Student: The target is a DNA ligase D 3'-phosphoesterase domain-containing protein from Actinomycetota, possibly just one domain of it. Its sequence is: MAAFVLHDHRKPRPHFDLRLEQDGVLRSWAVPKGLPVDPDENRLAISVPDHDLDHLTYSDEDKSIADIGTWTEEDRTERRFVFTLHGRTDDRRYAMIRTPQGWLLHLMSDQDG

The starting design is a 64-residue minibinder: SLAALYYAVLGIMSNPSEESKKLLIKLWNSLSKEDKKRFYFIAMELVDDDDKEYISFIKKNFGQ

Predicted complex (target, then binder):
Amino acid sequence: MAAFVLHDHRKPRPHFDLRLEQDGVLRSWAVPKGLPVDPDENRLAISVPDHDLDHLTYSDEDKSIADIGTWTEEDRTERRFVFTLHGRTDDRRYAMIRTPQGWLLHLMSDQDG
Amino acid sequence: SLAALYYAVLGIMSNPSEESKKLLIKLWNSLSKEDKKRFYFIAMELVDDDDKEYISFIKKNFGQ
């Protein structure tokens, strides 16, 4: 099963990185304000360089693990990436939509159910 | 690149000061029209939500 980690960085100033294990590396996005917690709230995600898998469980006094678990892919195109994070306490379904400014990260809601 | 721009803004904003404001203006002036838009979104994502003075500075100087 593919792993994910959400890192909470204290330096150089507070920000988050989302990392998804894929193809032997951690595909990574900076998400300065963290993952959205409300379907009406979208966040900026910026694709950043990959990390080695050793980074999955890395922490120190300036970097902590805000969430960790597995992830599953639902849809992937060059403009849209839909996935579910299976975190410590819940499962949440996200969409990333490519824009000129980076990726728009959206918490998906159950519109019909 | 967008990642490089993000890391530059992140570094400058790490210690809010009059010097960091001058550095933000210098960086912004060096950017293409497209990257100026990206800069604004990045700065607004990175600034503390309760730092009203810094928010006002960013909007006033980069908000177009």

Where does it sit on the target?

Tutor: It covers a patch of strands and the loops around them. The binder's first helix lies against target A30, P32, I46 and V48 and reaches target P12 and R13. Its third helix and the following loop meet target R13, P32, K33, L44, P100 and Q101. All structures and binding effects discussed here are computed, with none measured. Each step edits the template, meaning the best design so far.

Student: What does Y6I/E45Y do to the starting design?

Tutor: It is far inferior by the score. In the template, binder Y6 rests on target A30, P32 and I46, while binder E45 lies against target P32, K33 and L44. The variant cannot be placed reliably, so its contacts are unknown. Losing either the ring or the acid beside a lysine could be responsible.

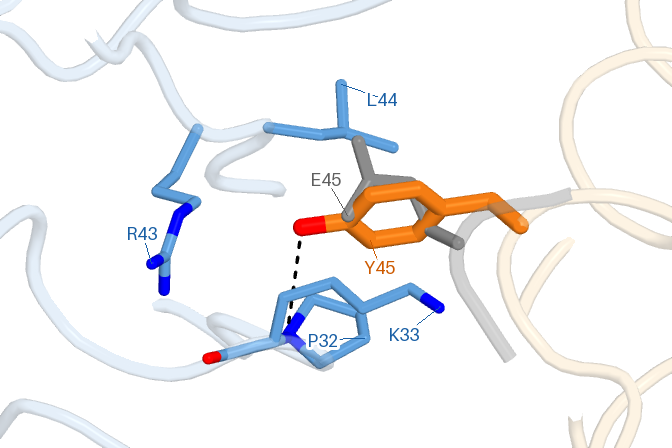
E45Y near target P32, K33, R43 and L44, with the old side chain gray, the new one orange and target residues blue. Dashes in these pictures mark polar contacts in a single prediction; some don't hold up in repeat predictions, and the text doesn't count them.

Student: What about F41T?

Tutor: Predicted binding is about unchanged, and the template stays. In the third helix, binder F41 touches target Q101. The smaller threonine keeps that contact and also meets target L44, so the aromatic ring appears dispensable.

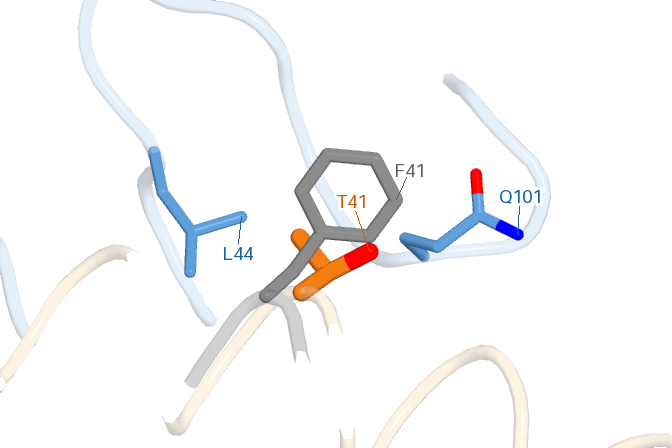
F41T beside target L44 and Q101.

Student: And F41Y/E45L?

Tutor: That pair is predicted to weaken binding. It adds a hydroxyl to the ring by target Q101 and replaces the acid by target K33 with a hydrocarbon. No dependable arrangement of the complex emerges. Both steps that replace binder E45 fare poorly, though neither isolates it.

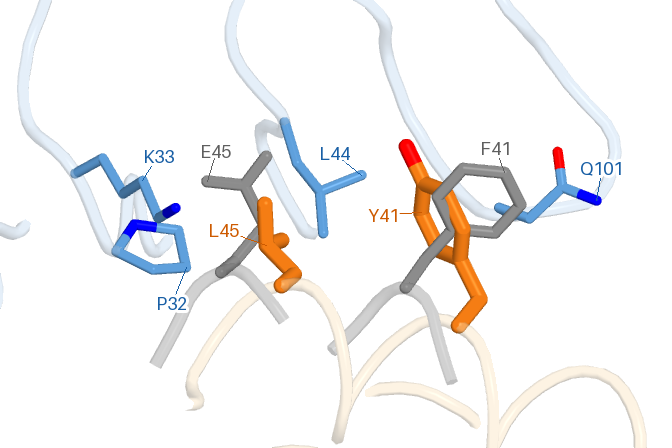
F41Y/E45L with target P32, K33, L44 and Q101.

Student: How does E34K/F39L fare?

Tutor: It is superior by the score and becomes the template. Neither third-helix position holds a steady contact with the target, before or after. Nearby, however, binder K37 now meets target Q101, and binder I42 meets target I46. The charge reversal or the smaller hydrophobic side chain may let the helix settle differently, but their contributions cannot be separated.

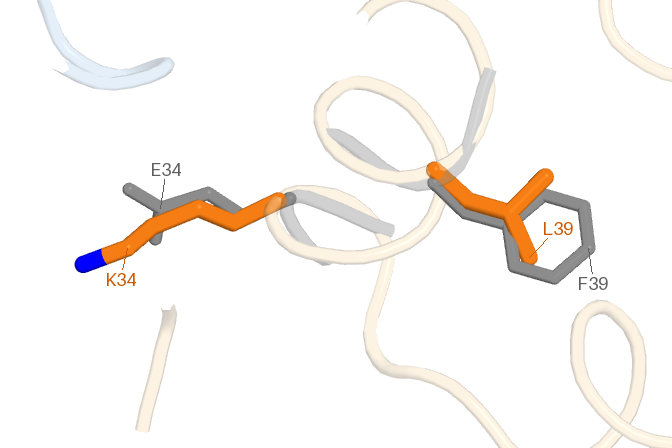
E34K/F39L on the binder, with no target residue near enough to draw.

Student: What happens with N15P/K34E?

Tutor: This step is predicted to weaken binding. Binder position 15, in a loop, has no lasting target contact as either residue, and the restored E34 only grazes target P100. Binder S14 gains a contact with target R13, but the recent contacts of binder K37 and I42 disappear. That fits a useful role for lysine at 34, although the rigid proline could also be the cause.

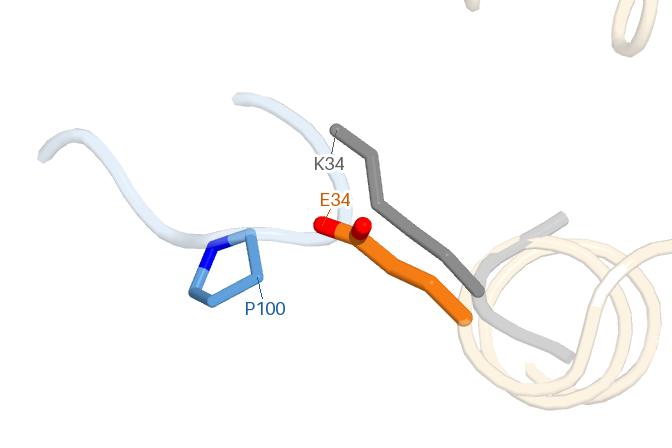
K34E next to target P100.

Student: And Y7I/R38Y?

Tutor: By the score, it is far inferior. Binder Y7 normally leans on target V48, while binder R38 hydrogen-bonds to the backbone of target P100 and lies along target Q101. The variant has no trustworthy placement. Isoleucine lacks the broad ring, and tyrosine cannot copy arginine's flexible reach, so either edit might remove an anchor.

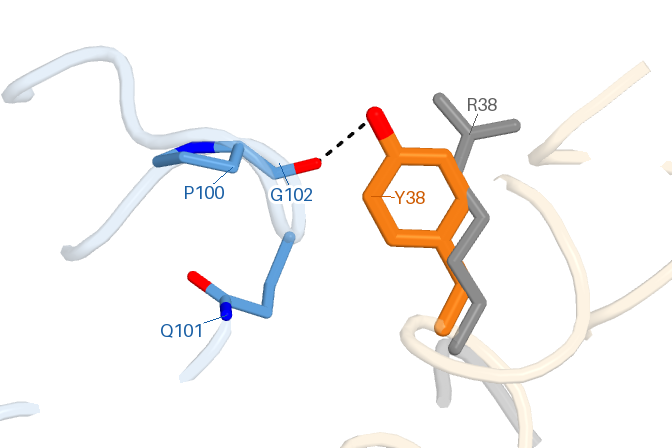
R38Y with target P100, Q101 and G102.

Student: What does Y6W do?

Tutor: It is predicted to strengthen binding, and it joins E34K/F39L in the template. Tryptophan keeps the tyrosine's contacts with target A30, P32 and I46 and extends to target H15. Its larger ring system probably covers this mostly nonpolar patch more fully. Elsewhere, binder E45 trades a hydrogen bond to the backbone of target L44 for a backbone hydrogen bond with target K33. Binder K37 leaves target Q101, and binder L46 leaves target P32.

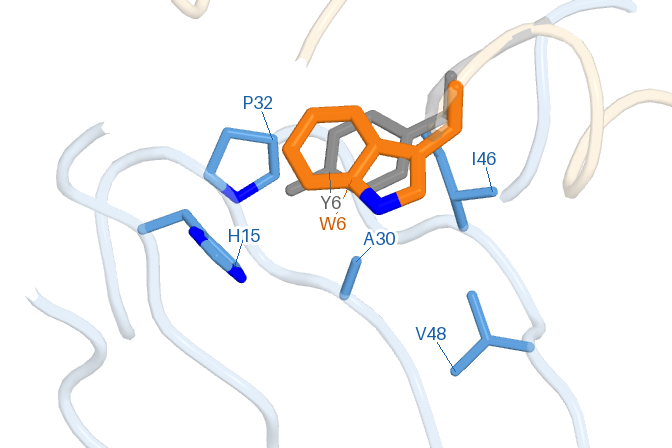
Y6W among target H15, A30, P32, I46 and V48.

Student: What comes of W6Y/D35N?

Tutor: The result is inferior by the score. Tyrosine still touches target A30, P32 and I46 but no longer reaches target H15. Binder position 35 makes no consistent target contact as acid or amide. Undoing the tryptophan is probably explanation enough, leaving the effect of D35N unclear.

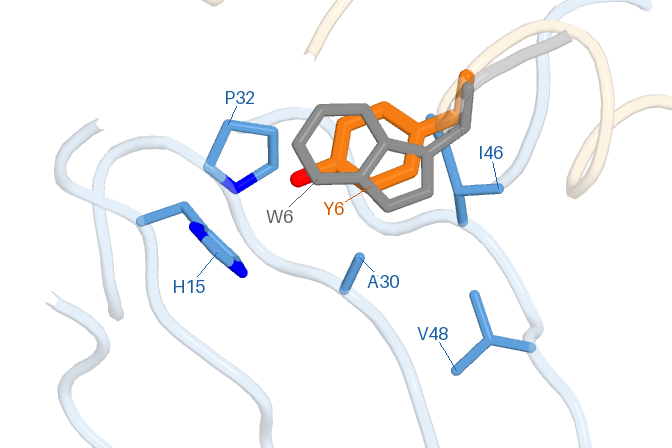
W6Y among target H15, A30, P32, I46 and V48.

Student: How about L46M?

Tutor: Binding is predicted to weaken. At this third-helix position, both leucine and methionine lie against target R13 and make a backbone hydrogen bond to it. Binder K37 even regains target Q101, and binder E45 its bond to the backbone of target L44. The contacts do not explain the decline.

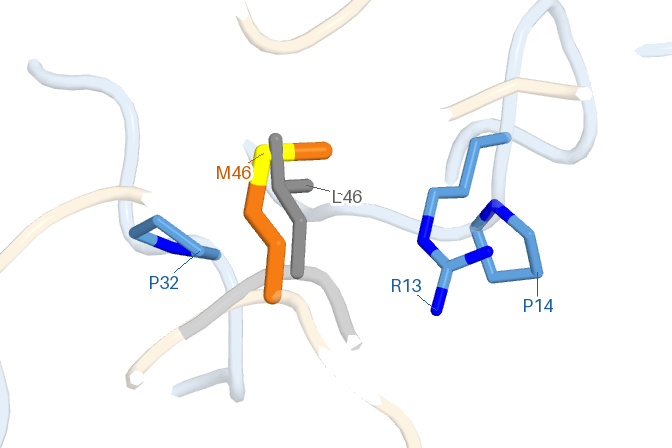
L46M beside target R13, P14 and P32.

Student: And D48N?

Tutor: It is about level by the score, so the template keeps D48. This binder loop residue exchanges a salt bridge with target R13 for a hydrogen bond, while binder E45 loses its backbone bond with target K33. A neutral polar partner seems to serve the arginine about as well as an acid.

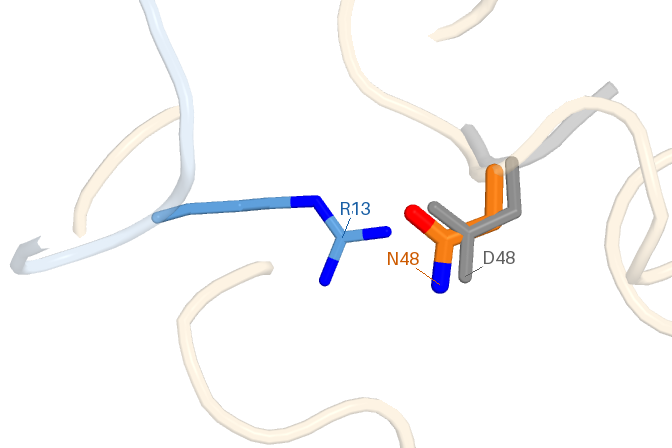
D48N facing target R13.

Student: What is the effect of M13W?

Tutor: This edit is predicted to weaken binding. Binder position 13, at the end of the first helix, keeps its backbone hydrogen bond to target R13, and tryptophan adds packing against that arginine. Binder E45 loses its backbone bond with target K33, but the same loss accompanies D48N without evident cost. The contacts leave the reason open, though the bulk may be awkward here.

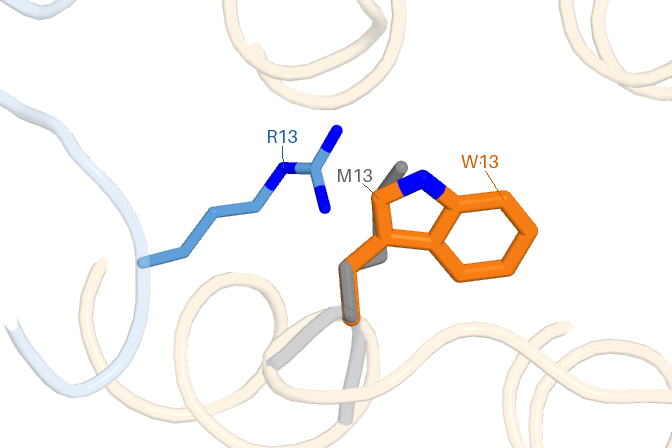
M13W next to target R13.

Student: What does F41T do on the current template?

Tutor: Here it is superior by the score, and it is carried forward. Both phenylalanine and threonine touch target Q101, so the contacts offer no clear reason. The same edit is neutral in the starting design, which suggests that its value depends on one or more of Y6W, E34K and F39L.

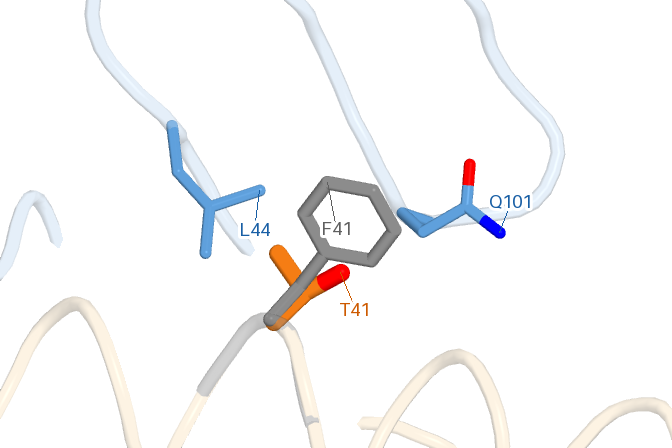
F41T with target L44 and Q101.

Student: And T41S?

Tutor: It is predicted to weaken binding greatly. Serine still touches target Q101, so no lost partner accounts for it. The edit keeps the hydroxyl and removes just a methyl group. Perhaps threonine fills a small space that serine leaves open and that phenylalanine fits less well in this template.

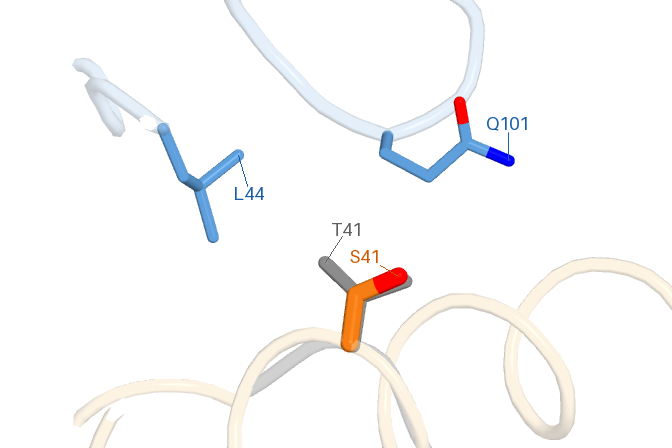
T41S with target L44 and Q101.

Student: How does W6L/V47E turn out?

Tutor: It is far inferior by the score. In the template, binder W6 spans target H15, A30, P32 and I46, while binder V47, in a loop, only brushes target R13 and K33. The variant's position on the target is too uncertain to read contacts from. Losing the broad ring is the likelier cause, but the added acid may contribute.

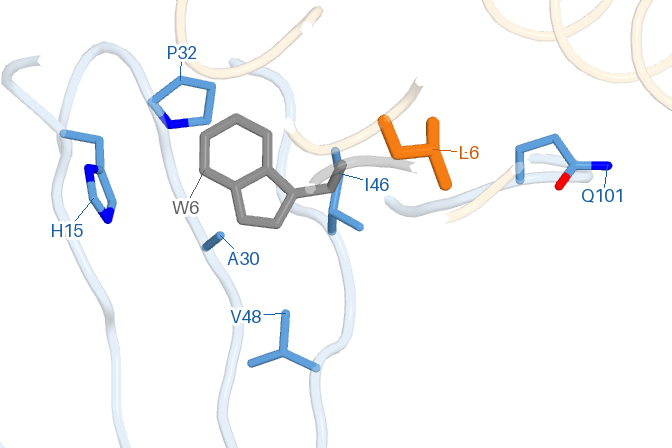
W6L among target H15, A30, P32, I46, V48 and Q101.

Student: What about L2E/K26P?

Tutor: The pair is predicted to weaken binding sharply. Binder L2 sits against target I46, whereas binder K26, in the second helix, has no steady target partner. No reliable bound structure results. A charge beside isoleucine may be unfavorable, and proline may disrupt the helix, so either edit could be to blame.

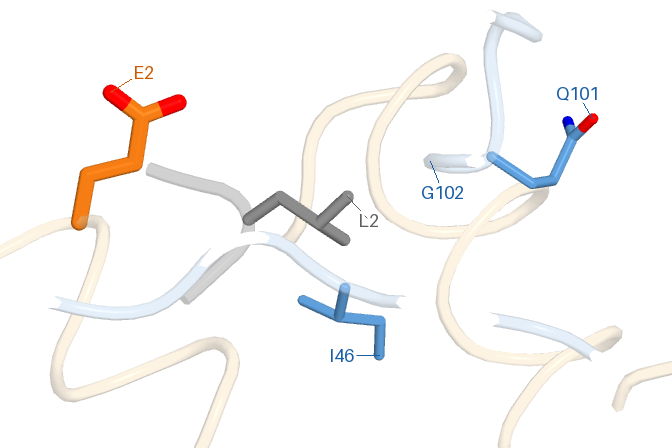
L2E, with the variant overlaid on the template's pose, near target I46, Q101 and G102.

Student: And L2E/W6Y?

Tutor: That combination is far inferior by the score. Binder E2 still touches target I46 and forms a salt bridge with target R98, while binder Y6 gives up target H15. Binder R38 now lies near the like charge of target R98, and binder L10 gains target R13. Binder E45 switches its hydrogen bond from target K33 back to target L44. The drop exceeds that of W6Y/D35N, hinting that L2E costs something despite its salt bridge, though the templates differ.

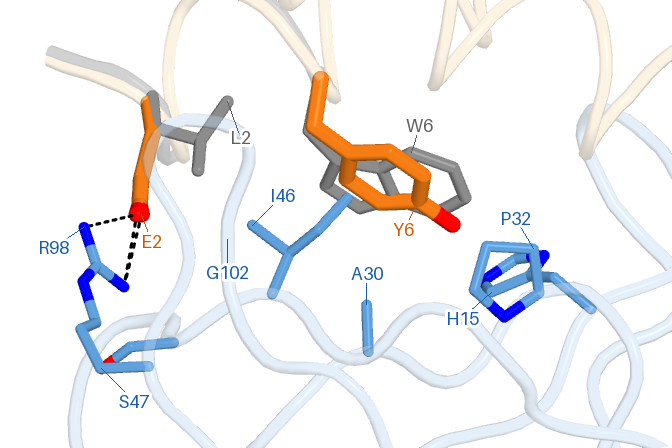
L2E/W6Y with target H15, A30, P32, I46 and R98.

Student: Which design is best overall?

Tutor: The one carrying Y6W/E34K/F39L/F41T, which is far superior to the start by the score and has a confidently predicted interface. Its sequence is: SLAALWYAVLGIMSNPSEESKKLLIKLWNSLSKKDKKRLYTIAMELVDDDDKEYISFIKKNFGQ

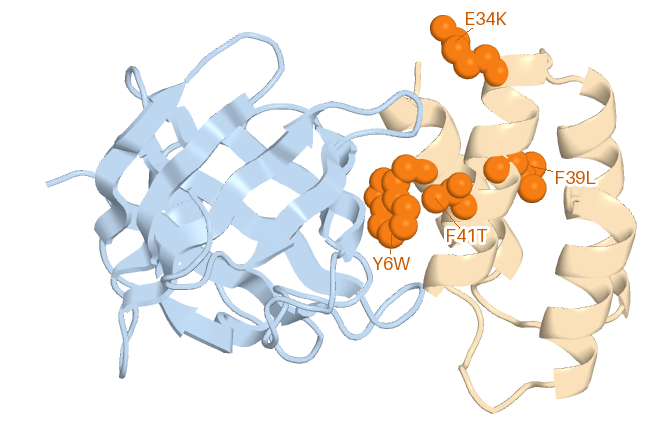
The whole final complex, with the target pale blue, the binder pale orange and the side chains of Y6W/E34K/F39L/F41T as orange spheres.

Student: So what does this target want from a binder?

Tutor: The predictions favor a hydrophobic first-helix face built around tryptophan at binder position 6, covering target H15, A30, P32 and I46. Around it, binder L2 and the third helix's I42 meet target I46, binder A3 and Y7 meet target V48, and binder L10 meets target P12 and H15. In the third helix, they favor threonine at 41 in this background, leucine over methionine at 46, and K34 with L39 as a pair outside the direct contacts.

Polar contacts complete the modelled interface. Binder R38 bonds to the backbone of target P100, and binder E45 and D49 engage target K33. Target R13 takes backbone hydrogen bonds from binder M13 and L46 and pairs with binder position 48, where an acid or an amide serves.

The predictions argue against smaller side chains at binder position 6, serine at 41 and tryptophan at 13. Replacing binder L2, Y7, R38 or E45, or introducing proline at 15 or 26, also looks unfavorable, though that evidence comes only from paired edits.